Researcher: The target is a predicted transcriptional regulator from Bacteroidales: MKKLTDKELQIMEVLWENGSLSTRDIIQHLPDTTSHFNTIATYIRRLEQHGMIKHQELSPRFYTYQAAVSREQYVSYINKESITRFFDGSYMDFISRLVKHHEVSVDELKELIRMVEEE

The starting binder is a nanobody: QLQLVESGGGLVQAGGSMRLSCAASGSIKFYPMGWHRQAPGKQRELVAAIAGKDKYYDDSVKGRFTISRDNTKNTVYLQMNSLKVEDTAVYYCARWDPPGGKPDYWGQGTQVTVSS

Predicted structure:
């Protein structure tokens, strides 16, 4: 898996929100209407090549696409990549910096521990 | 398990109209849905499908049949107009659970008979 471009992420968000769609339907859901069909089709092909989406052939003339990777899976990948790149793979270092810079309080951390333990 | 139940079939004269309904026991919004039919001695064939706002029709029914759905009622419809004797078949509702090219769930079917 790799970091998605802005356009690729827009396509993934459309699929996460709408399920299985044809190329035409994907284009109609995109916020930017200036992109040509062939440009979006190229993004869709690359997303499929990278395992982010899959197609279904409902008939020889009707194809739909769906996300093959959930939004949660992609977010986990991005978080792991950030931790690897900037924190030497240490989630403890990352969390420690959040607490040190007051982005997360000690009380919030205690609540998170409590929530995990209750599971 | 998802259940699909067709209704609305029966006997109709050529040139007539009929509406089939398919009630699903669960959500249909995020899935392609379709209608297939099987005439005696023939293979089951896709007649119409719907995914998002896009619709597909077999050439033999284009202009005469309309697929639609009501996501709040989890129901798919097939409006059949200008019916012909060759439209006589058992009609099946189906849902695809991606990935895959063949439907994962089928109804039991409803008979449509078009008399001349």
């Amino acid at each position: 898996m790799k970091k998605l471009t802005d356009k690729e992420l827009q396509i993934m968000e459309v699929l996460w929100e709408n399920g299985s769609l044809s190329t035409r339907d994907i284009i109609q859901h995109l916020p930017d209407t200036t992109s040509h069909f062939n440009t979006i089709a190229t993004y869709i092909r690359r997303l499929e090549q990278h395992g982010m989406i899959k197609h279904q052939e409902l008939s020889p003339r009707f194809y739909t696409y769906q996300a093959a990777v959930s939004r949660e899976q992609y977010v986990s990948y991005i978080n792991k990549e950030s931790i690897t790149r900037f924190f030497d793979g240490s989630y403890m270092d990352f969390i420690s910096r959040l607490v040190k810079h007051h982005e997360v309080s000690v009380d919030e951390l205690k609540e998170l521990i409590r929530m995990v333990e209750e599971e | 398990q998802l259940q699909l139940v067709e209704s609305g079939g029966g006997l109709v004269q050529a040139g007539g109209s009929m509406r089939l309904s398919c009630a699903a026991s669960g959500s249909i919004k995020f899935y392609p849905m379709g209608w297939h039919r099987q005439a005696p001695g023939k293979q089951r064939e896709l007649v119409a499908a719907i995914a998002g706002k896009d619709k597909y029709y077999d050439d033999s029914v284009k202009g005469r049949f309309t697929i639609s759905r009501d996501n709040t009622k989890n129901t798919v419809y097939l409006q059949m107009n200008s019916l012909k004797v060759e439209d006589t078949a058992v009609y099946y509702c189906a849902r695809w659970d991606p990935p895959g090219g063949k439907p994962d769930y089928w109804g039991q079917g409803t008979q449509v008979t078009v008399s001349s």

Where does it sit?

Modeller: Any effect on binding described here is computed, as are the structures, and none is measured in a laboratory. Numbering is sequential along each chain, without an antibody scheme. The binder's CDR1 meets the target loop around S20. CDR2 lies against target S22, helix residues R24 and D25, and the ring of F62. CDR3 covers target strands carrying K54, Q56, L58 and Q66. Each variant is compared with the parent, the best design so far.

Researcher: What does D54K do in the binder's CDR2?

Modeller: Predicted affinity falls sharply. D54 forms a salt bridge with target R24 and a hydrogen bond with S22, whereas the lysine variant cannot be placed reliably. Reversing the charge beside R24 probably turns attraction into repulsion.

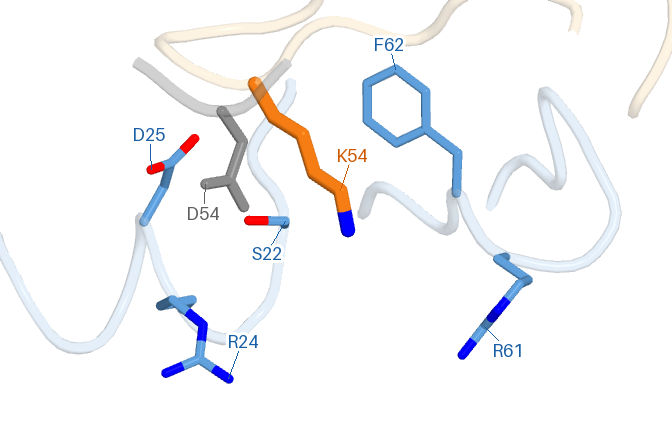
D54K near target S22, R24, D25 and F62, with the old side chain gray, the new one orange and target residues blue. Dashes in these pictures mark polar contacts in a single prediction; the text follows the consensus of the predictions, so the two can differ.

Researcher: And P32R, in CDR1?

Modeller: It brings a large fall in predicted affinity. The proline rests against target S20 and L58, and with arginine the binding arrangement becomes uncertain. A long, charged side chain may not fit that space.

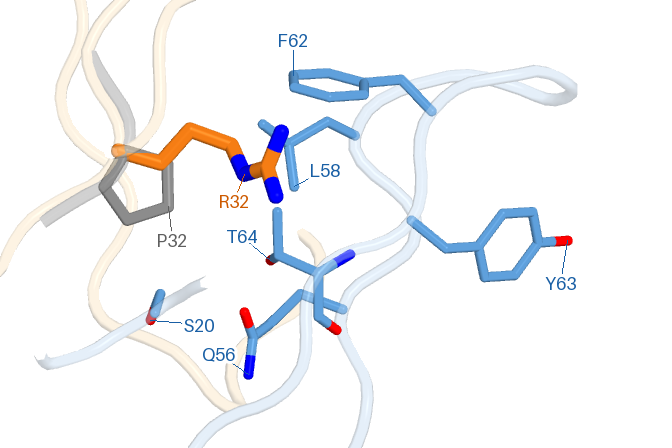
P32R laid onto the parent's pose, with target S20, Q56, L58, F62 and T64.

Researcher: What about K29L in the same loop?

Modeller: Predicted affinity falls. K29 only grazes target N18, yet the leucine variant has no dependable placement. So faint a contact does not explain the loss.

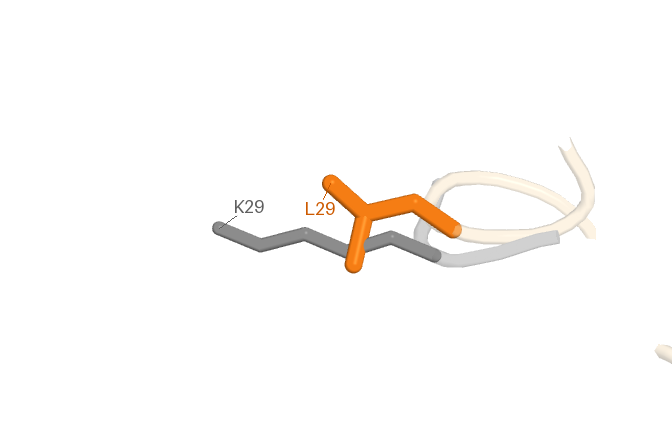
K29L, with no target residue close enough to draw.

Researcher: How does its neighbour fare with F30G?

Modeller: Predicted affinity rises greatly, and this variant becomes the parent. The phenylalanine lies against target N18 and G19. Glycine gives up those contacts but keeps the main-chain hydrogen bond with target S20. Removing the ring may relieve crowding, or glycine may let the backbone settle more comfortably.

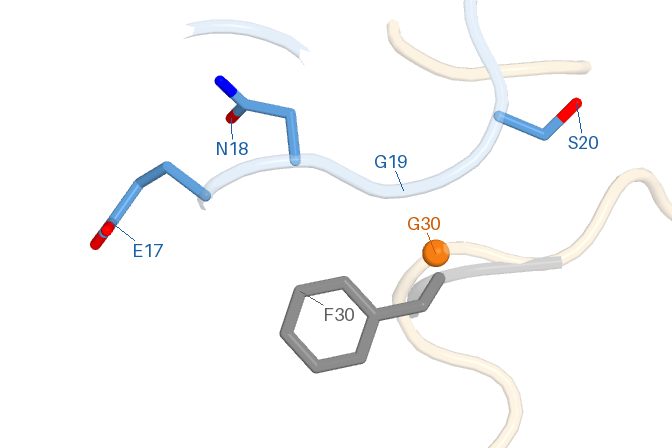
F30G beside target E17, N18, G19 and S20.

Researcher: With G30 in place, what does W96Y do in CDR3?

Modeller: That substitution lowers predicted affinity. In this parent, tryptophan contacts target Q56 and L58. Tyrosine retains only L58, and binder G100 loses its backbone hydrogen bond to Q56. The larger ring seems to cover this surface better.

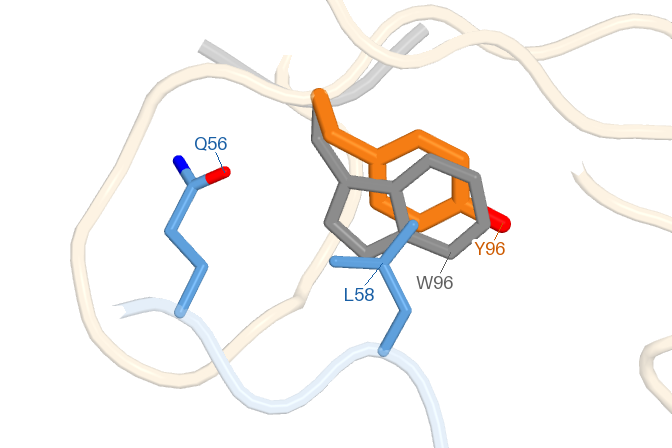
W96Y with target Q56 and L58.

Researcher: And G100Y, further along CDR3?

Modeller: Predicted affinity falls. The glycine's backbone hydrogen bond to target Q56 gives way to a glancing contact. Glycine permits backbone angles that tyrosine disfavors, which may matter here.

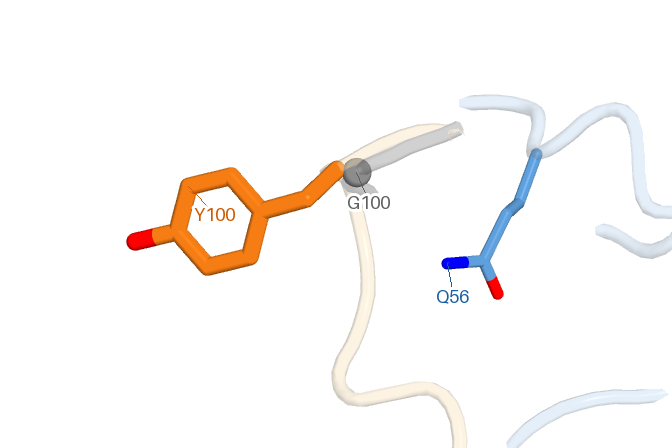
G100Y beside target Q56.

Researcher: What happens with I50Y in CDR2?

Modeller: There is a steep fall in predicted affinity. I50 hardly reaches target F62, but with tyrosine the complex is no longer modelled with confidence. The bulkier ring might disturb the nanobody's own packing, though the contacts do not establish that.

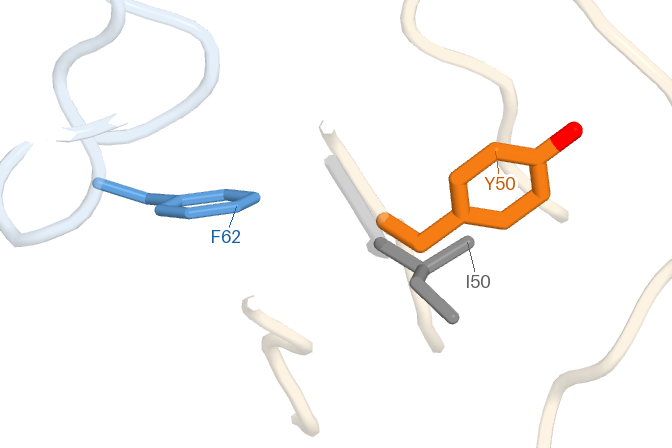
I50Y near target F62.

Researcher: How about D97E in CDR3?

Modeller: Predicted affinity is about level, so the parent stays. D97 only brushes target Q56, while E97 makes a backbone hydrogen bond to it. Binder P98 meanwhile loses its contact with Q56, so the changes may cancel.

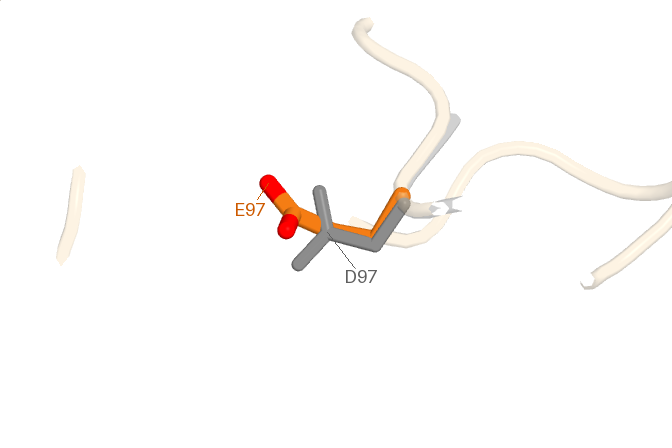
D97E, with no target residue near enough to be shown.

Researcher: What does P98Q do next door?

Modeller: Predicted affinity rises, and P98Q is carried forward with F30G. Proline's packing against target Q56 and Q66 is replaced by a backbone hydrogen bond to Q56. Binder D97 gains a backbone hydrogen bond to target Q66, and binder P99 also meets Q66. Binder G100 trades its bond to Q56 for main-chain pairing with target E57. Releasing proline's constraint plausibly lets CDR3 align better with the strand.

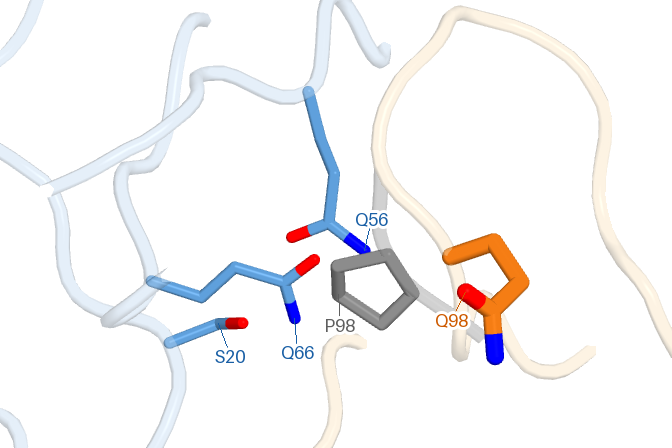
P98Q with target S20, Q56 and Q66.

Researcher: And G52D, back in CDR2?

Modeller: This raises predicted affinity and joins the parent. Glycine only skims target S20, L21 and D25. Aspartate sits against L21 and D25, hydrogen-bonds to target H29 and makes a backbone hydrogen bond to D25. Elsewhere, binder P32 reaches target T64, and binder D97 gains a backbone bond to target Q56. These gains apparently outweigh both the like charge near D25 and the loss of binder D54's salt bridge with target R24.

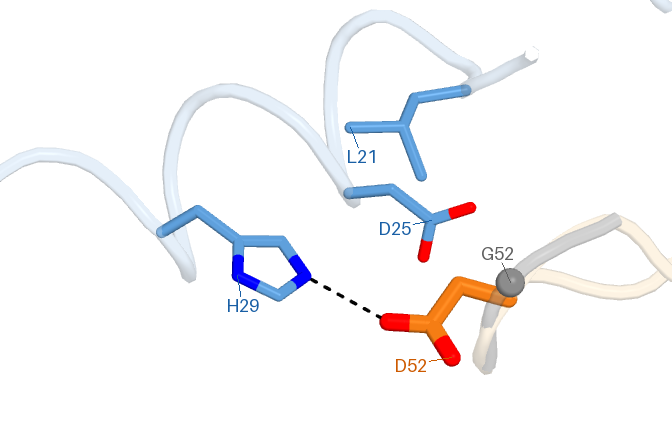
G52D with target L21, D25 and H29.

Researcher: What does P32M do on this parent?

Modeller: Predicted affinity falls a long way. Methionine keeps target L58 and T64 but exchanges S20 for Q56. Binder D97 and Q98 lose their backbone bonds to Q56, and binder A49 leaves target F62. Together with P32R, this suggests that position 32 needs proline's compactness or rigidity.

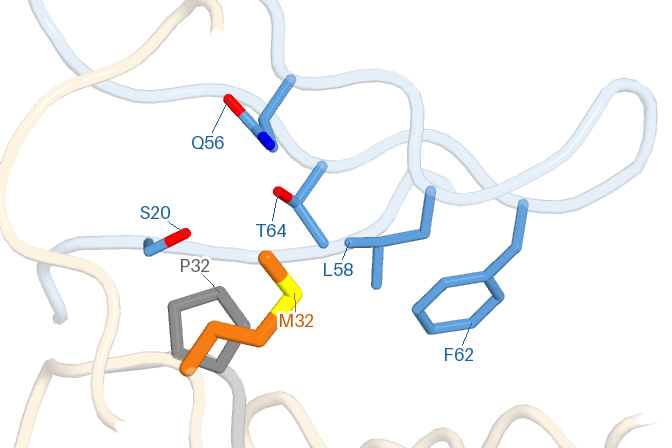
P32M among target S20, Q56, L58, F62 and T64.

Researcher: How does K55V in CDR2 fare?

Modeller: Predicted affinity hardly moves, and K55 stays. Both lysine and valine make only marginal contact with target F62, so this side chain probably contributes little.

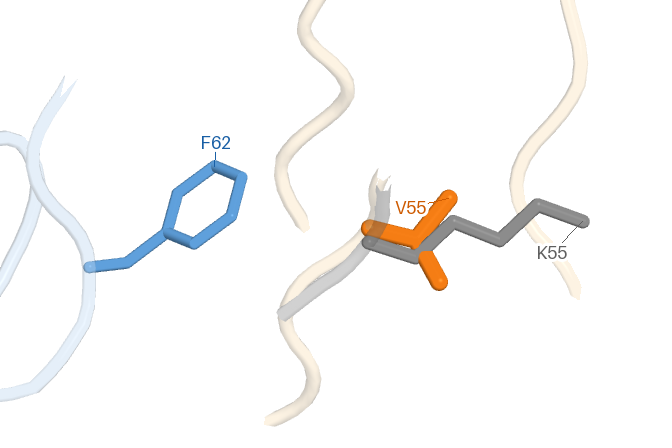
K55V near target F62.

Researcher: And Y56F beside it?

Modeller: It leaves predicted affinity about the same and is not kept. Both rings lie against target S59 and F62, and phenylalanine also meets R61. The hydroxyl appears dispensable.

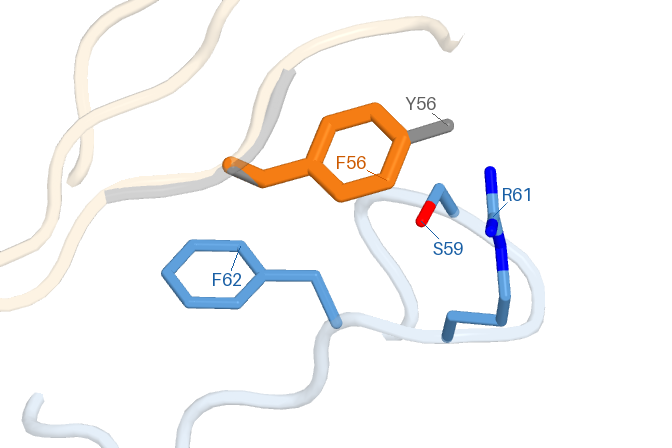
Y56F with target S59, R61 and F62.

Researcher: What about P99G in CDR3?

Modeller: Predicted affinity holds steady, so P99 remains. Proline's contacts with target K54 and Q66 disappear, and the backbone bonds to target Q56 shift from binder D97 and Q98 to G99 and G101. The loop seems to find a comparable arrangement.

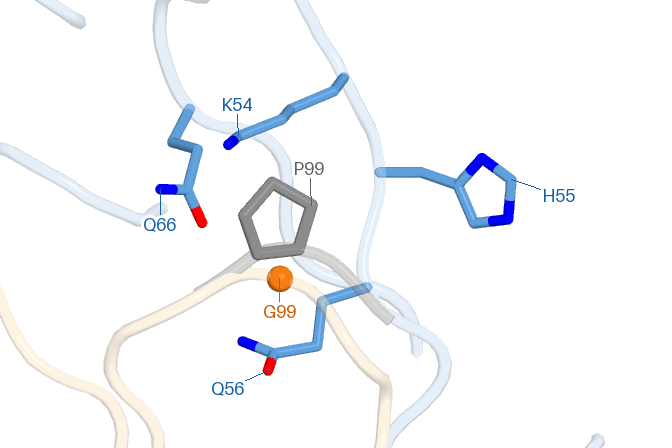
P99G with target K54, H55, Q56 and Q66.

Researcher: What follows from D97N?

Modeller: Predicted affinity is essentially unchanged, and D97 stays. Asparagine makes the same backbone hydrogen bonds to target Q56 and Q66. Taken with D97E, this suggests that neither charge nor exact length is critical here.

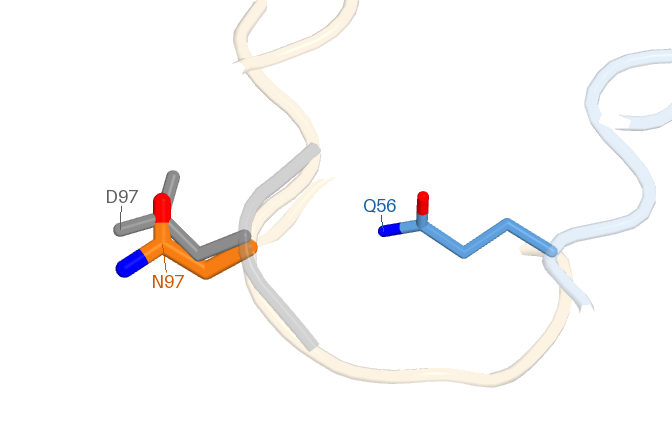
D97N beside target Q56.

Researcher: And K53G in CDR2?

Modeller: Predicted affinity stays near that of the parent, which is retained. Glycine preserves lysine's backbone hydrogen bond to target D25, so the main chain probably does the work.

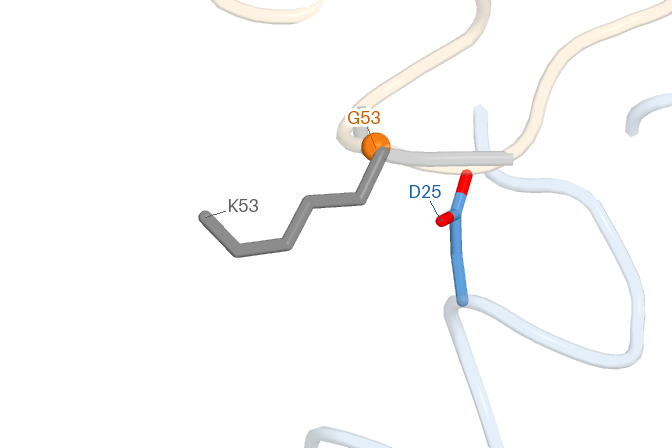
K53G beside target D25.

Researcher: Which design comes out best overall?

Modeller: F30G/G52D/P98Q, with a confidently modelled interface and predicted affinity far above the start. Its sequence is: QLQLVESGGGLVQAGGSMRLSCAASGSIKGYPMGWHRQAPGKQRELVAAIADKDKYYDDSVKGRFTISRDNTKNTVYLQMNSLKVEDTAVYYCARWDQPGGKPDYWGQGTQVTVSS

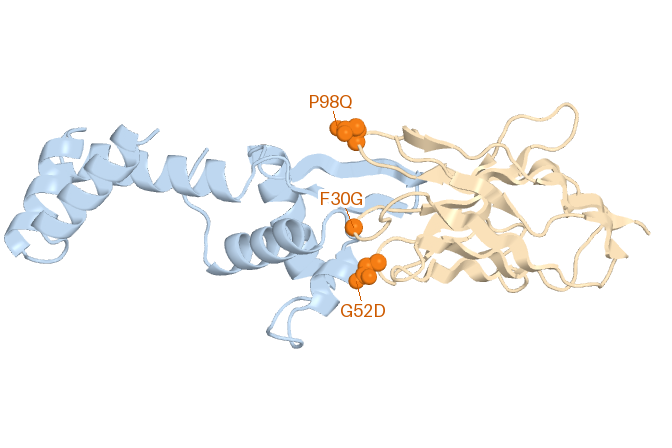
The whole final complex, with the target pale blue, the binder pale orange and side chains that differ from the start as orange spheres.

Researcher: What does this target want from a binder?

Modeller: In CDR1, the predictions favor glycine at 30, paired with the backbone of target S20, and compact proline at 32 against target S20, L58 and T64. In CDR2, they favor aspartate at 52, reaching target H29, and at 54, bonding to target S22. Either tyrosine or phenylalanine at 56 covers target F62, while the binder's framework D59 pairs with target R61. In CDR3, they favor tryptophan at 96 over target L58, with Q98 and G100 in a loop that hydrogen-bonds through its backbone along target H55 to E57.

Binder positions 53, 55, 97 and 99 tolerate the substitutions tried. The predictions argue against long side chains at 32, lysine at 54, leucine at 29, phenylalanine at 30, and tyrosine at 50, 96 or 100.